Stepwise mutation of a nanobody directed against Elongin-B

Target, Elongin-B: MDVFLMIRRHKTTIFTDAKESSTVFELKRIVEGILKRPPDEQRLYKDDQLLDDGKTLGECGFTSQTARPQAPATVGLAFRAEDTFEALCIEPFSSPPELPDVMKPQDSGSSANEQAVQ

Starting nanobody, numbered sequentially along the chain: QVQLQESGGGLVQAGGSLRLSCAASGSGFSILEEGWYRQAPGKEREFVATINSDGRTNYADSVKGRFTISRDNAKNTVYLQMNSLKPEDTAVYYCAVALRYRINKSILVFYWGQGTQVTVSS

A model of the two together, with the target as the first chain:
């Protein structure tokens, strides 16, 4: 079963999908490919709960019913600053009120009909 | 990782003009769309203007005819020319980009800059 996620830290949001059976560690590898921080410098959170590397996303409570393409679930991300981890901080204003056209789940990009209200 | 640097903000009298710049740096990605958003004190962040990779532009109704978004692909820089400024345009202006990384084309990244303050006095 697929789950759809927003991995968020500060002013960054990564939109990705994963299998419910994927591990937290595997999700950290995705983050590493994008943000260039190895898994041992990352902490992932569901709400305020720190997630263990060996648990599956399903075991952490991410399900295909609650983590949907139109309403992705949030995964919090924190990095190690020095020899300690920073506090989890997601900028409350870092996402727009509506996703940009290119971030929407449909395979076709912009549409003239949707832009008529902007 | 991508980095965005906004510049060009400042204090200007009503009726005046400012030009904002947003320089993007980094590698390994394609920029699909760039834009400007703004946030006034006590208000939610709102859309101002976008430009897609084809050069098509969109504007919020409140800025049409006064603001122009443009891009210099050689410098990887997007501009917002703001004319006929009003006190209501006072806000922090944020550059934002939508990216696709080559290593995994199914992943999209949305990233905001730090913002630049624009203050329009009456």
């Amino acid at each position: 079963m697929d789950v759809f996620l927003m991995i968020r830290r500060h002013k960054t949001t990564i939109f990705t999908d994963a299998k419910e059976s994927s591990t937290v560690f595997e999700l950290k590898r995705i983050v590493e490919g994008i943000l260039k921080r190895p898994p041992d410098e990352q902490r992932l959170y569901k709400d305020d709960q720190l997630l263990d590397d060996g648990k599956t996303l399903g075991e952490c409570g991410f399900t295909s019913q609650t983590a949907r393409p139109q309403a992705p679930a949030t995964v919090g991300l924190a990095f190690r600053a020095e020899d300690t981890f920073e506090a989890l901080c997601i900028e409350p204003f870092s996402s727009p009120p509506e996703l940009p056209d290119v971030m929407k789940p449909q395979d076709s990009g912009s549409s003239a009909n949707e832009q008529a209200v902007q | 990782q991508v980095q965005l640097q906004e510049s060009g903000g400042g204090l200007v009298q009503a009726g005046g003009s400012l030009r904002l710049s947003c320089a993007a740096s980094g590698s390994g990605f394609s920029i699909l769309e760039e834009g400007w958003y703004r946030q006034a004190p006590g208000k939610e962040r709102e859309f101002v203007a976008t430009i897609n990779s084809d050069g098509r532009t969109n504007y919020a109704d409140s800025v049409k005819g006064r603001f122009t978004i443009s891009r210099d692909n050689a410098k990887n820089t997007v501009y917002l020319q703001m004319n006929s400024l009003k006190p209501e345009d006072t806000a922090v202006y944020y550059c934002a980009v939508a990216l696709r990384y080559r290593i995994n084309k199914s992943i999209l990244v949305f990233y905001w800059g730090q913002g630049t303050q624009v203050t329009v006095s009456s």

All structures and binding outcomes described here were predicted computationally, not measured.

Step 1. The starting nanobody, as the first parent, received E33S, L99F and I107P. E33 in CDR1 had rested against target V102; in CDR3, I107 had touched target I34 and L99 had no stable contact. Together, the mutations left predicted binding about where it was and were not kept. In a shifted pose, P107 met target I14 and I34, while S33 only grazed V102. Proline may have preserved enough nonpolar contact, although its effect was not isolated.

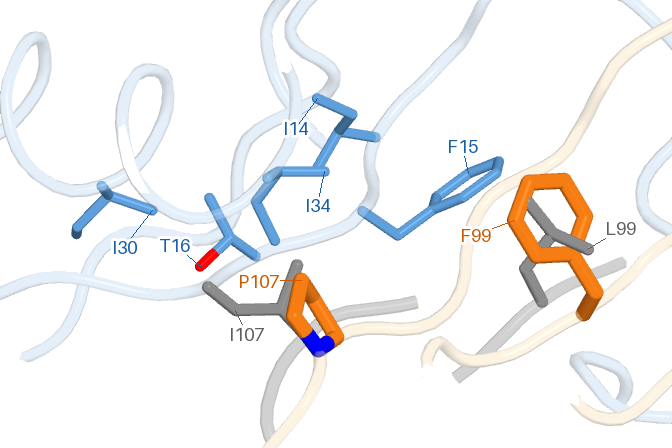
I107P and L99F are shown with target I14, T16 and I34, with old side chains gray, new ones orange and target residues blue. In every panel, a dashed line is a polar contact in that particular model; the description keeps to bonds found in a majority of the models.

Step 2. E33I alone replaced the glutamate lying against target V102. The mutation was judged roughly neutral for predicted binding, and the parent was retained. I33 only brushed target E98 and V102, and as the pose moved, binder F110 lost its packing against target P100 and Y111 against target K11. The acidic side chain therefore seemed dispensable.

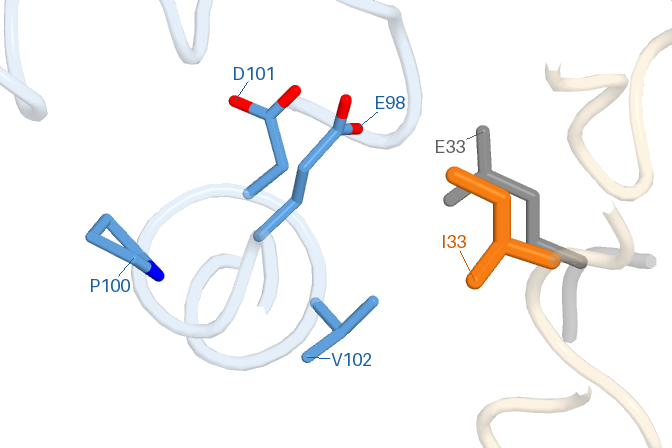
E33I is shown with target E98, P100 and V102.

Step 3. I107R put a positive charge where CDR3 had packed against target I34. The complex was predicted to form far less readily, and the mutation was discarded. No reliable pose emerged, so new contacts could not be assigned. The nonpolar surface around this target helix probably offered little to offset the cost of stripping water from arginine.

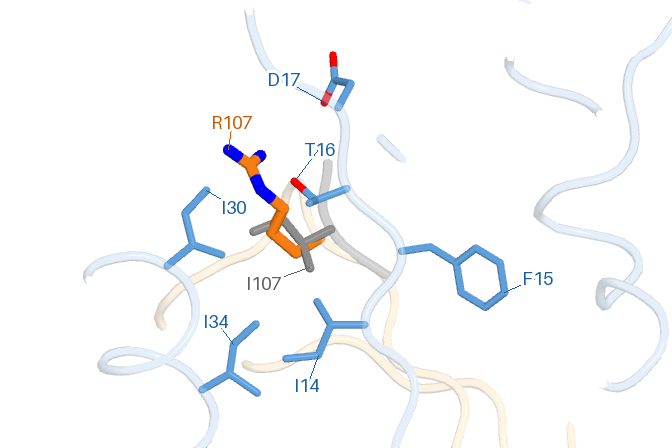
I107R is shown with target I14, I30 and I34.

Step 4. A98L enlarged a CDR3 alanine that had only just reached target V102 and M103. The predicted effect on binding was favorable, and the variant became the parent. L98 settled against target P100 in an adjusted pose, while binder L32 lost its packing against target V102 and F110 against P100. Leucine probably spanned a gap to the proline ring that alanine was too short to fill.

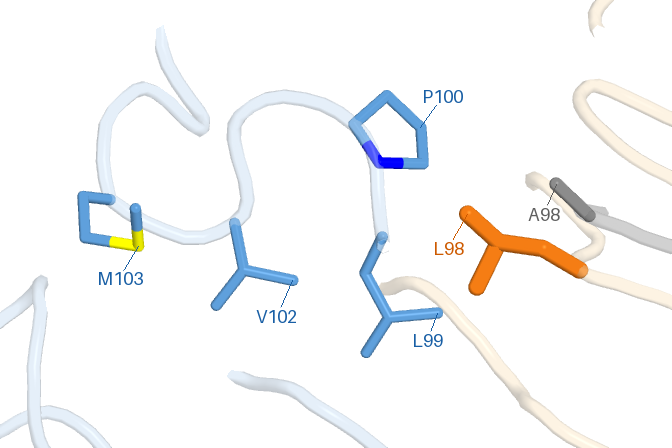
A98L is shown with target P100, V102 and M103.

Step 5. L98G removed the side chain resting on target P100. This was predicted to be strongly detrimental to binding, so leucine stayed. G98 made no lasting contact, and binder Y111 exchanged target K11 for L35. Lost hydrophobic packing was the likely cause, perhaps compounded by the flexibility that glycine gave the base of CDR3.

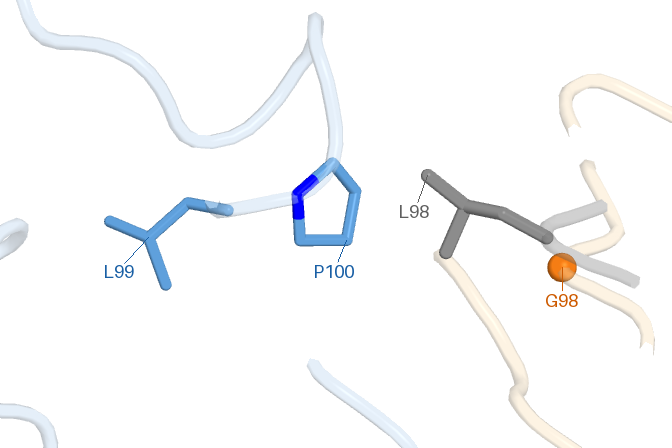
L98G is shown with target L99 and P100.

Step 6. E33W, N58Y and I107Q were combined. E33 had grazed target P100, N58 in CDR2 had no stable contact, and I107 had lain against target I34. Placed in the parent, the set shifted predicted binding unfavorably and was dropped. In the altered pose, W33 met target L99 and binder V109 met target I34. Q107 contacted target I14, T16, I30 and I34 and hydrogen-bonded to T16. Placing a polar amide among isoleucines may have outweighed these gains, but no single mutation could be blamed.

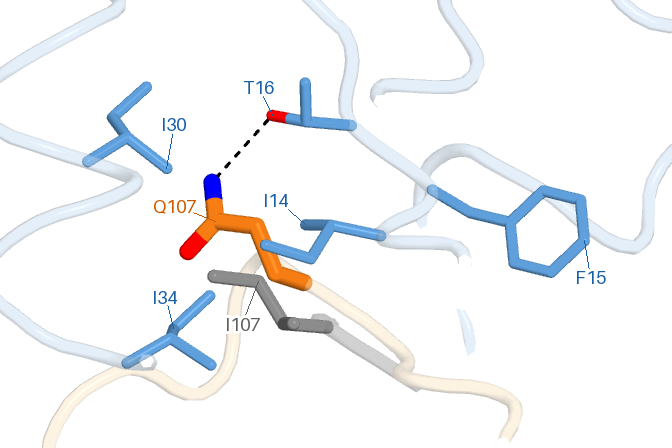
I107Q is shown with target I14, T16, I30 and I34.

Step 7. N58K, S106K and I107W changed, respectively, a residue without stable contact, one skimming target F15 and one packed against target I34. The combination was judged a loss for predicted binding and was not kept. The pose moved, with W107 against target I30, G33 and I34 and K106 lightly touching F15 and M103. The bulky indole or the added charges may have been responsible; the contacts alone did not explain the decline.

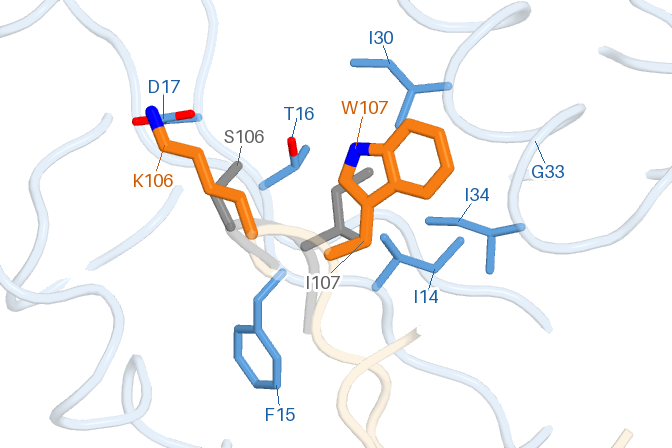
I107W and S106K are shown with target F15, I30, G33 and I34.

Step 8. G28E added an acidic side chain at a CDR1 position that had no persistent target contact. The complex was predicted to form more readily, and E28 joined L98 in the parent. E28 formed a salt bridge with target K36. As the pose adjusted, framework Y37 packed against target F93 and framework R45 hydrogen-bonded to that residue's backbone. The charge pair plausibly added an anchor and encouraged an orientation that engaged the framework.

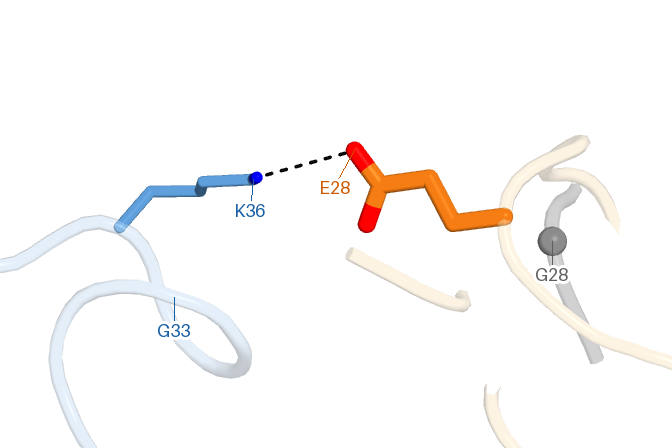
G28E is shown with target G33 and K36.

Step 9. L98A, L108Y and F110L were made together in CDR3. L98 had packed against target P100, L108 against F15 and M103, and F110 against F93. The predicted effect on binding was strongly unfavorable, and the parent stood. Y108 and L110 kept the backbone hydrogen bonds to target F15 and T13, and A98 met M103. However, the shifted binder lost the contacts of Y37, R45 and position 110 with target F93, and that of W112 with target E91. Shrinking the side chains at 98 and 110 was a plausible, though unisolated, cause.

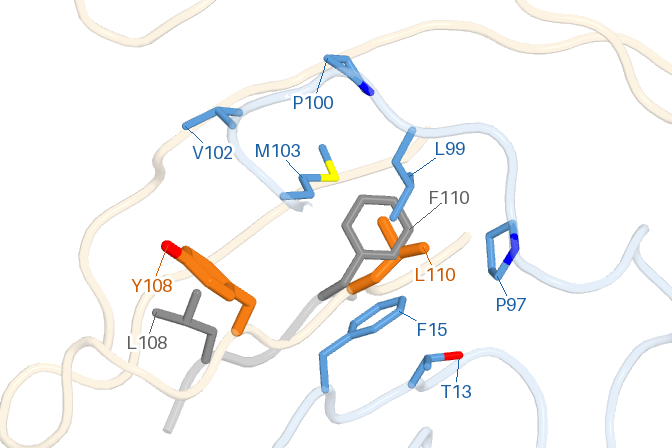
L108Y and F110L are shown with target T13, F15, P100 and M103.

Step 10. F110Q alone replaced the residue whose ring lay against target F93 and whose backbone bonded to target T13. It was predicted to be detrimental to binding and was rejected. The backbone bond survived a change of pose, but Q110 did not pack against F93, and binder Y37 and W112 lost their packing against target F93 and E91, respectively. The phenylalanine apparently helped to organize an aromatic cluster in this parent.

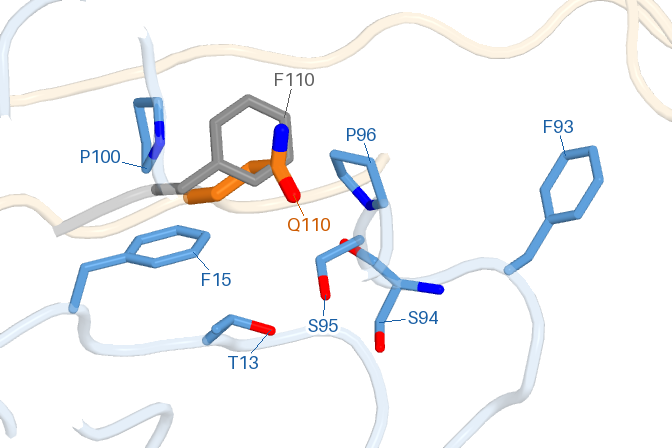
F110Q is shown with target T13, F15 and F93.

Step 11. T50H, A96M and L98S were introduced together. T50 in CDR2 had no stable contact, A96 in CDR3 had brushed target F93, and L98 had rested on target P100. The set shifted predicted binding sharply for the worse and was discarded. None of the new residues held a target contact. In the altered pose, binder Q39 replaced Y37 and F110 against target F93, and W112 left target E91. The decline was consistent with a need for nonpolar bulk at 98, although the other mutations may have contributed.

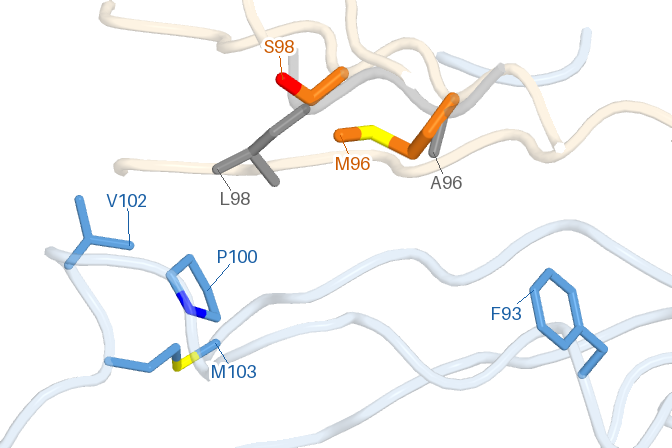
L98S and A96M are shown with target F93, P100 and M103.

Step 12. R56V replaced a CDR2 arginine that had no lasting contact with the target. It was judged about neutral for predicted binding and was not carried forward. The pose moved, but V56 likewise found no steady partner, suggesting that this position contributed little to the interface.

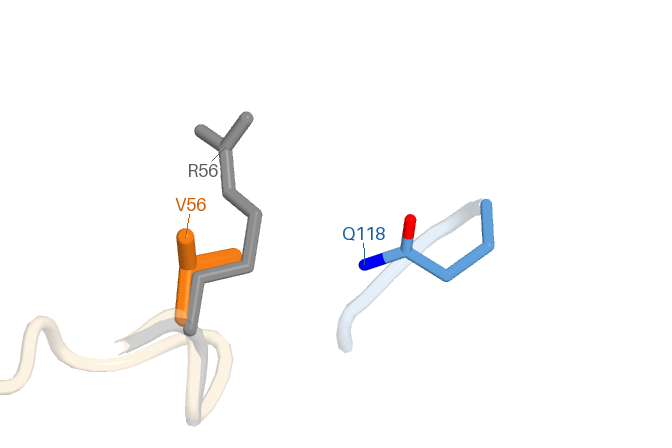
R56V is shown with target Q118, with the old binder superimposed on the new pose.

Step 13. L108P altered a residue that had packed against target F15 and M103 and shared a backbone hydrogen bond with F15. The complex was expected to form far less readily, and the parent was kept. The variant could not be placed on the target with confidence. Proline lacks an amide hydrogen and restricts the backbone, so it probably disrupted the pairing of CDR3 with the target strand.

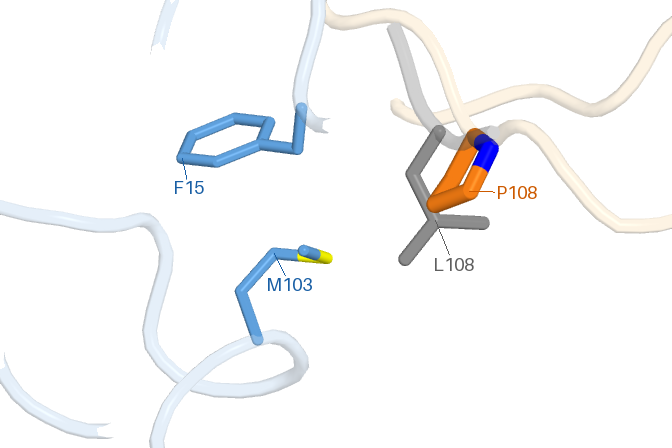
L108P is shown with target F15 and M103, with the variant superimposed on the parent's pose.

Step 14. L32P, E33T and F110S were combined. Neither CDR1 residue had a stable contact in this parent, whereas F110 had engaged target T13 and F93. The net effect on predicted binding was negligible, and the parent was unchanged. S110 kept only the backbone bond to T13, T33 touched target L99 and hydrogen-bonded to target N113, and P32 grazed N113. The pose shifted, costing binder E28 its salt bridge and Y37 and W112 their packing against target F93 and E91. Binder Y94 and I103 instead met target F93 and I34, and binder K105 formed a salt bridge with target D17. These gains may have offset the missing ring.

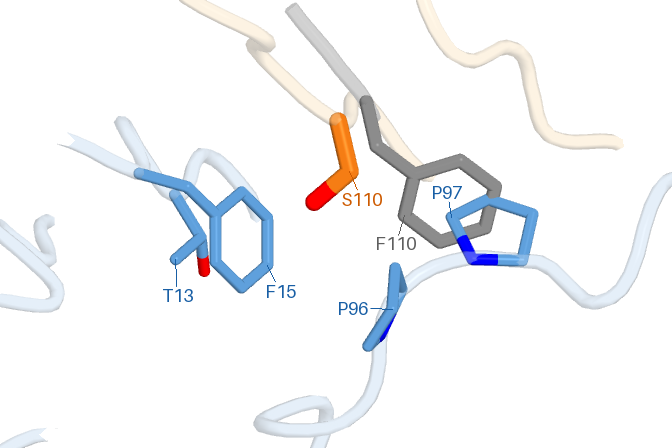
F110S is shown with target T13, F15, P96 and P97, with the old binder superimposed on the new pose.

Step 15. V109H changed a CDR3 valine in light contact with target T12, T13, I14 and I34. It was predicted to be highly detrimental to binding and was not adopted. No dependable pose was obtained. The larger, more polar histidine may not have fitted between the target's strand and helix, and valine's preference for an extended backbone may also have mattered.

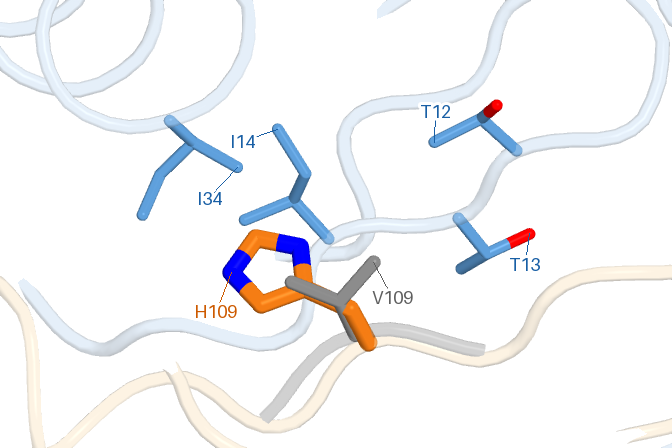
V109H is shown with target T12, T13, I14 and I34, with the variant superimposed on the parent's pose.

Step 16. E33I, R102L and L108Y were applied together. Neither E33 nor R102, in CDR3, had a stable contact, while L108 had lain against target F15 and M103. The set shifted predicted binding favorably and was kept. Y108 preserved the backbone bond to target F15 and packed against F15 and V102; I33 skimmed target P100, and L102 had no steady partner. In the adjusted pose, binder F29 met target I34 and Y101 hydrogen-bonded to the backbone of target G33, while R45 lost its bond to target F93. Closer engagement of the helix may have helped. No single mutation could be credited, since E33I had been neutral in an earlier parent and L108Y had belonged to an unfavorable set.

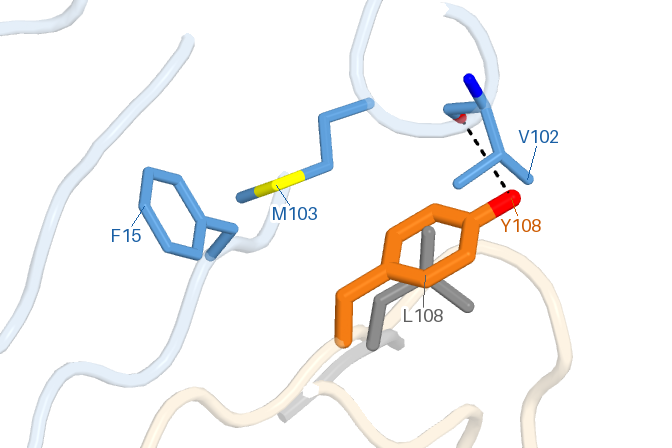
L108Y is shown with target F15, V102 and M103.

The best design overall came from step 16. It carried G28E, E33I, A98L, R102L and L108Y, had a confidently modelled interface, and was predicted to bind far better than the starting nanobody.

Final sequence: QVQLQESGGGLVQAGGSLRLSCAASGSEFSILIEGWYRQAPGKEREFVATINSDGRTNYADSVKGRFTISRDNAKNTVYLQMNSLKPEDTAVYYCAVLLRYLINKSIYVFYWGQGTQVTVSS

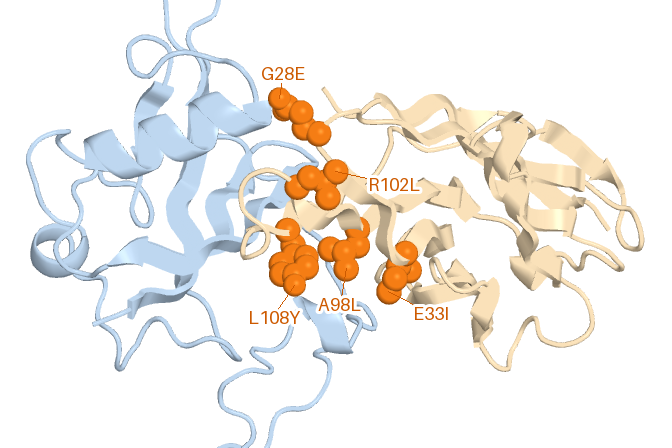
The whole final complex is shown with the target pale blue, the binder pale orange and side chains that differ from the start as orange spheres.

Against Elongin-B, the predictions favored a binder that paired with the target's strand, through backbone hydrogen bonds from binder positions 108, 110 and 112 to target F15, T13 and K11. Along this segment they favored a moderately sized nonpolar residue at 107 against target I34, leucine or tyrosine at 108 against target F15, and a compact valine at 109. Phenylalanine at 110 joined framework Y37 and R45 around target F93.

Beyond the strand, predicted binding benefited from leucine at 98 reaching target P100 and from glutamate at 28 pairing with target K36. The aromatic binder residues F29 and Y101 also covered target I34 in the final model, while binder positions 33 and 56 tolerated substitution. The predictions argued against arginine at 107, proline at 108, histidine at 109, very small side chains at 98, and removal of the ring at 110 without compensating contacts elsewhere.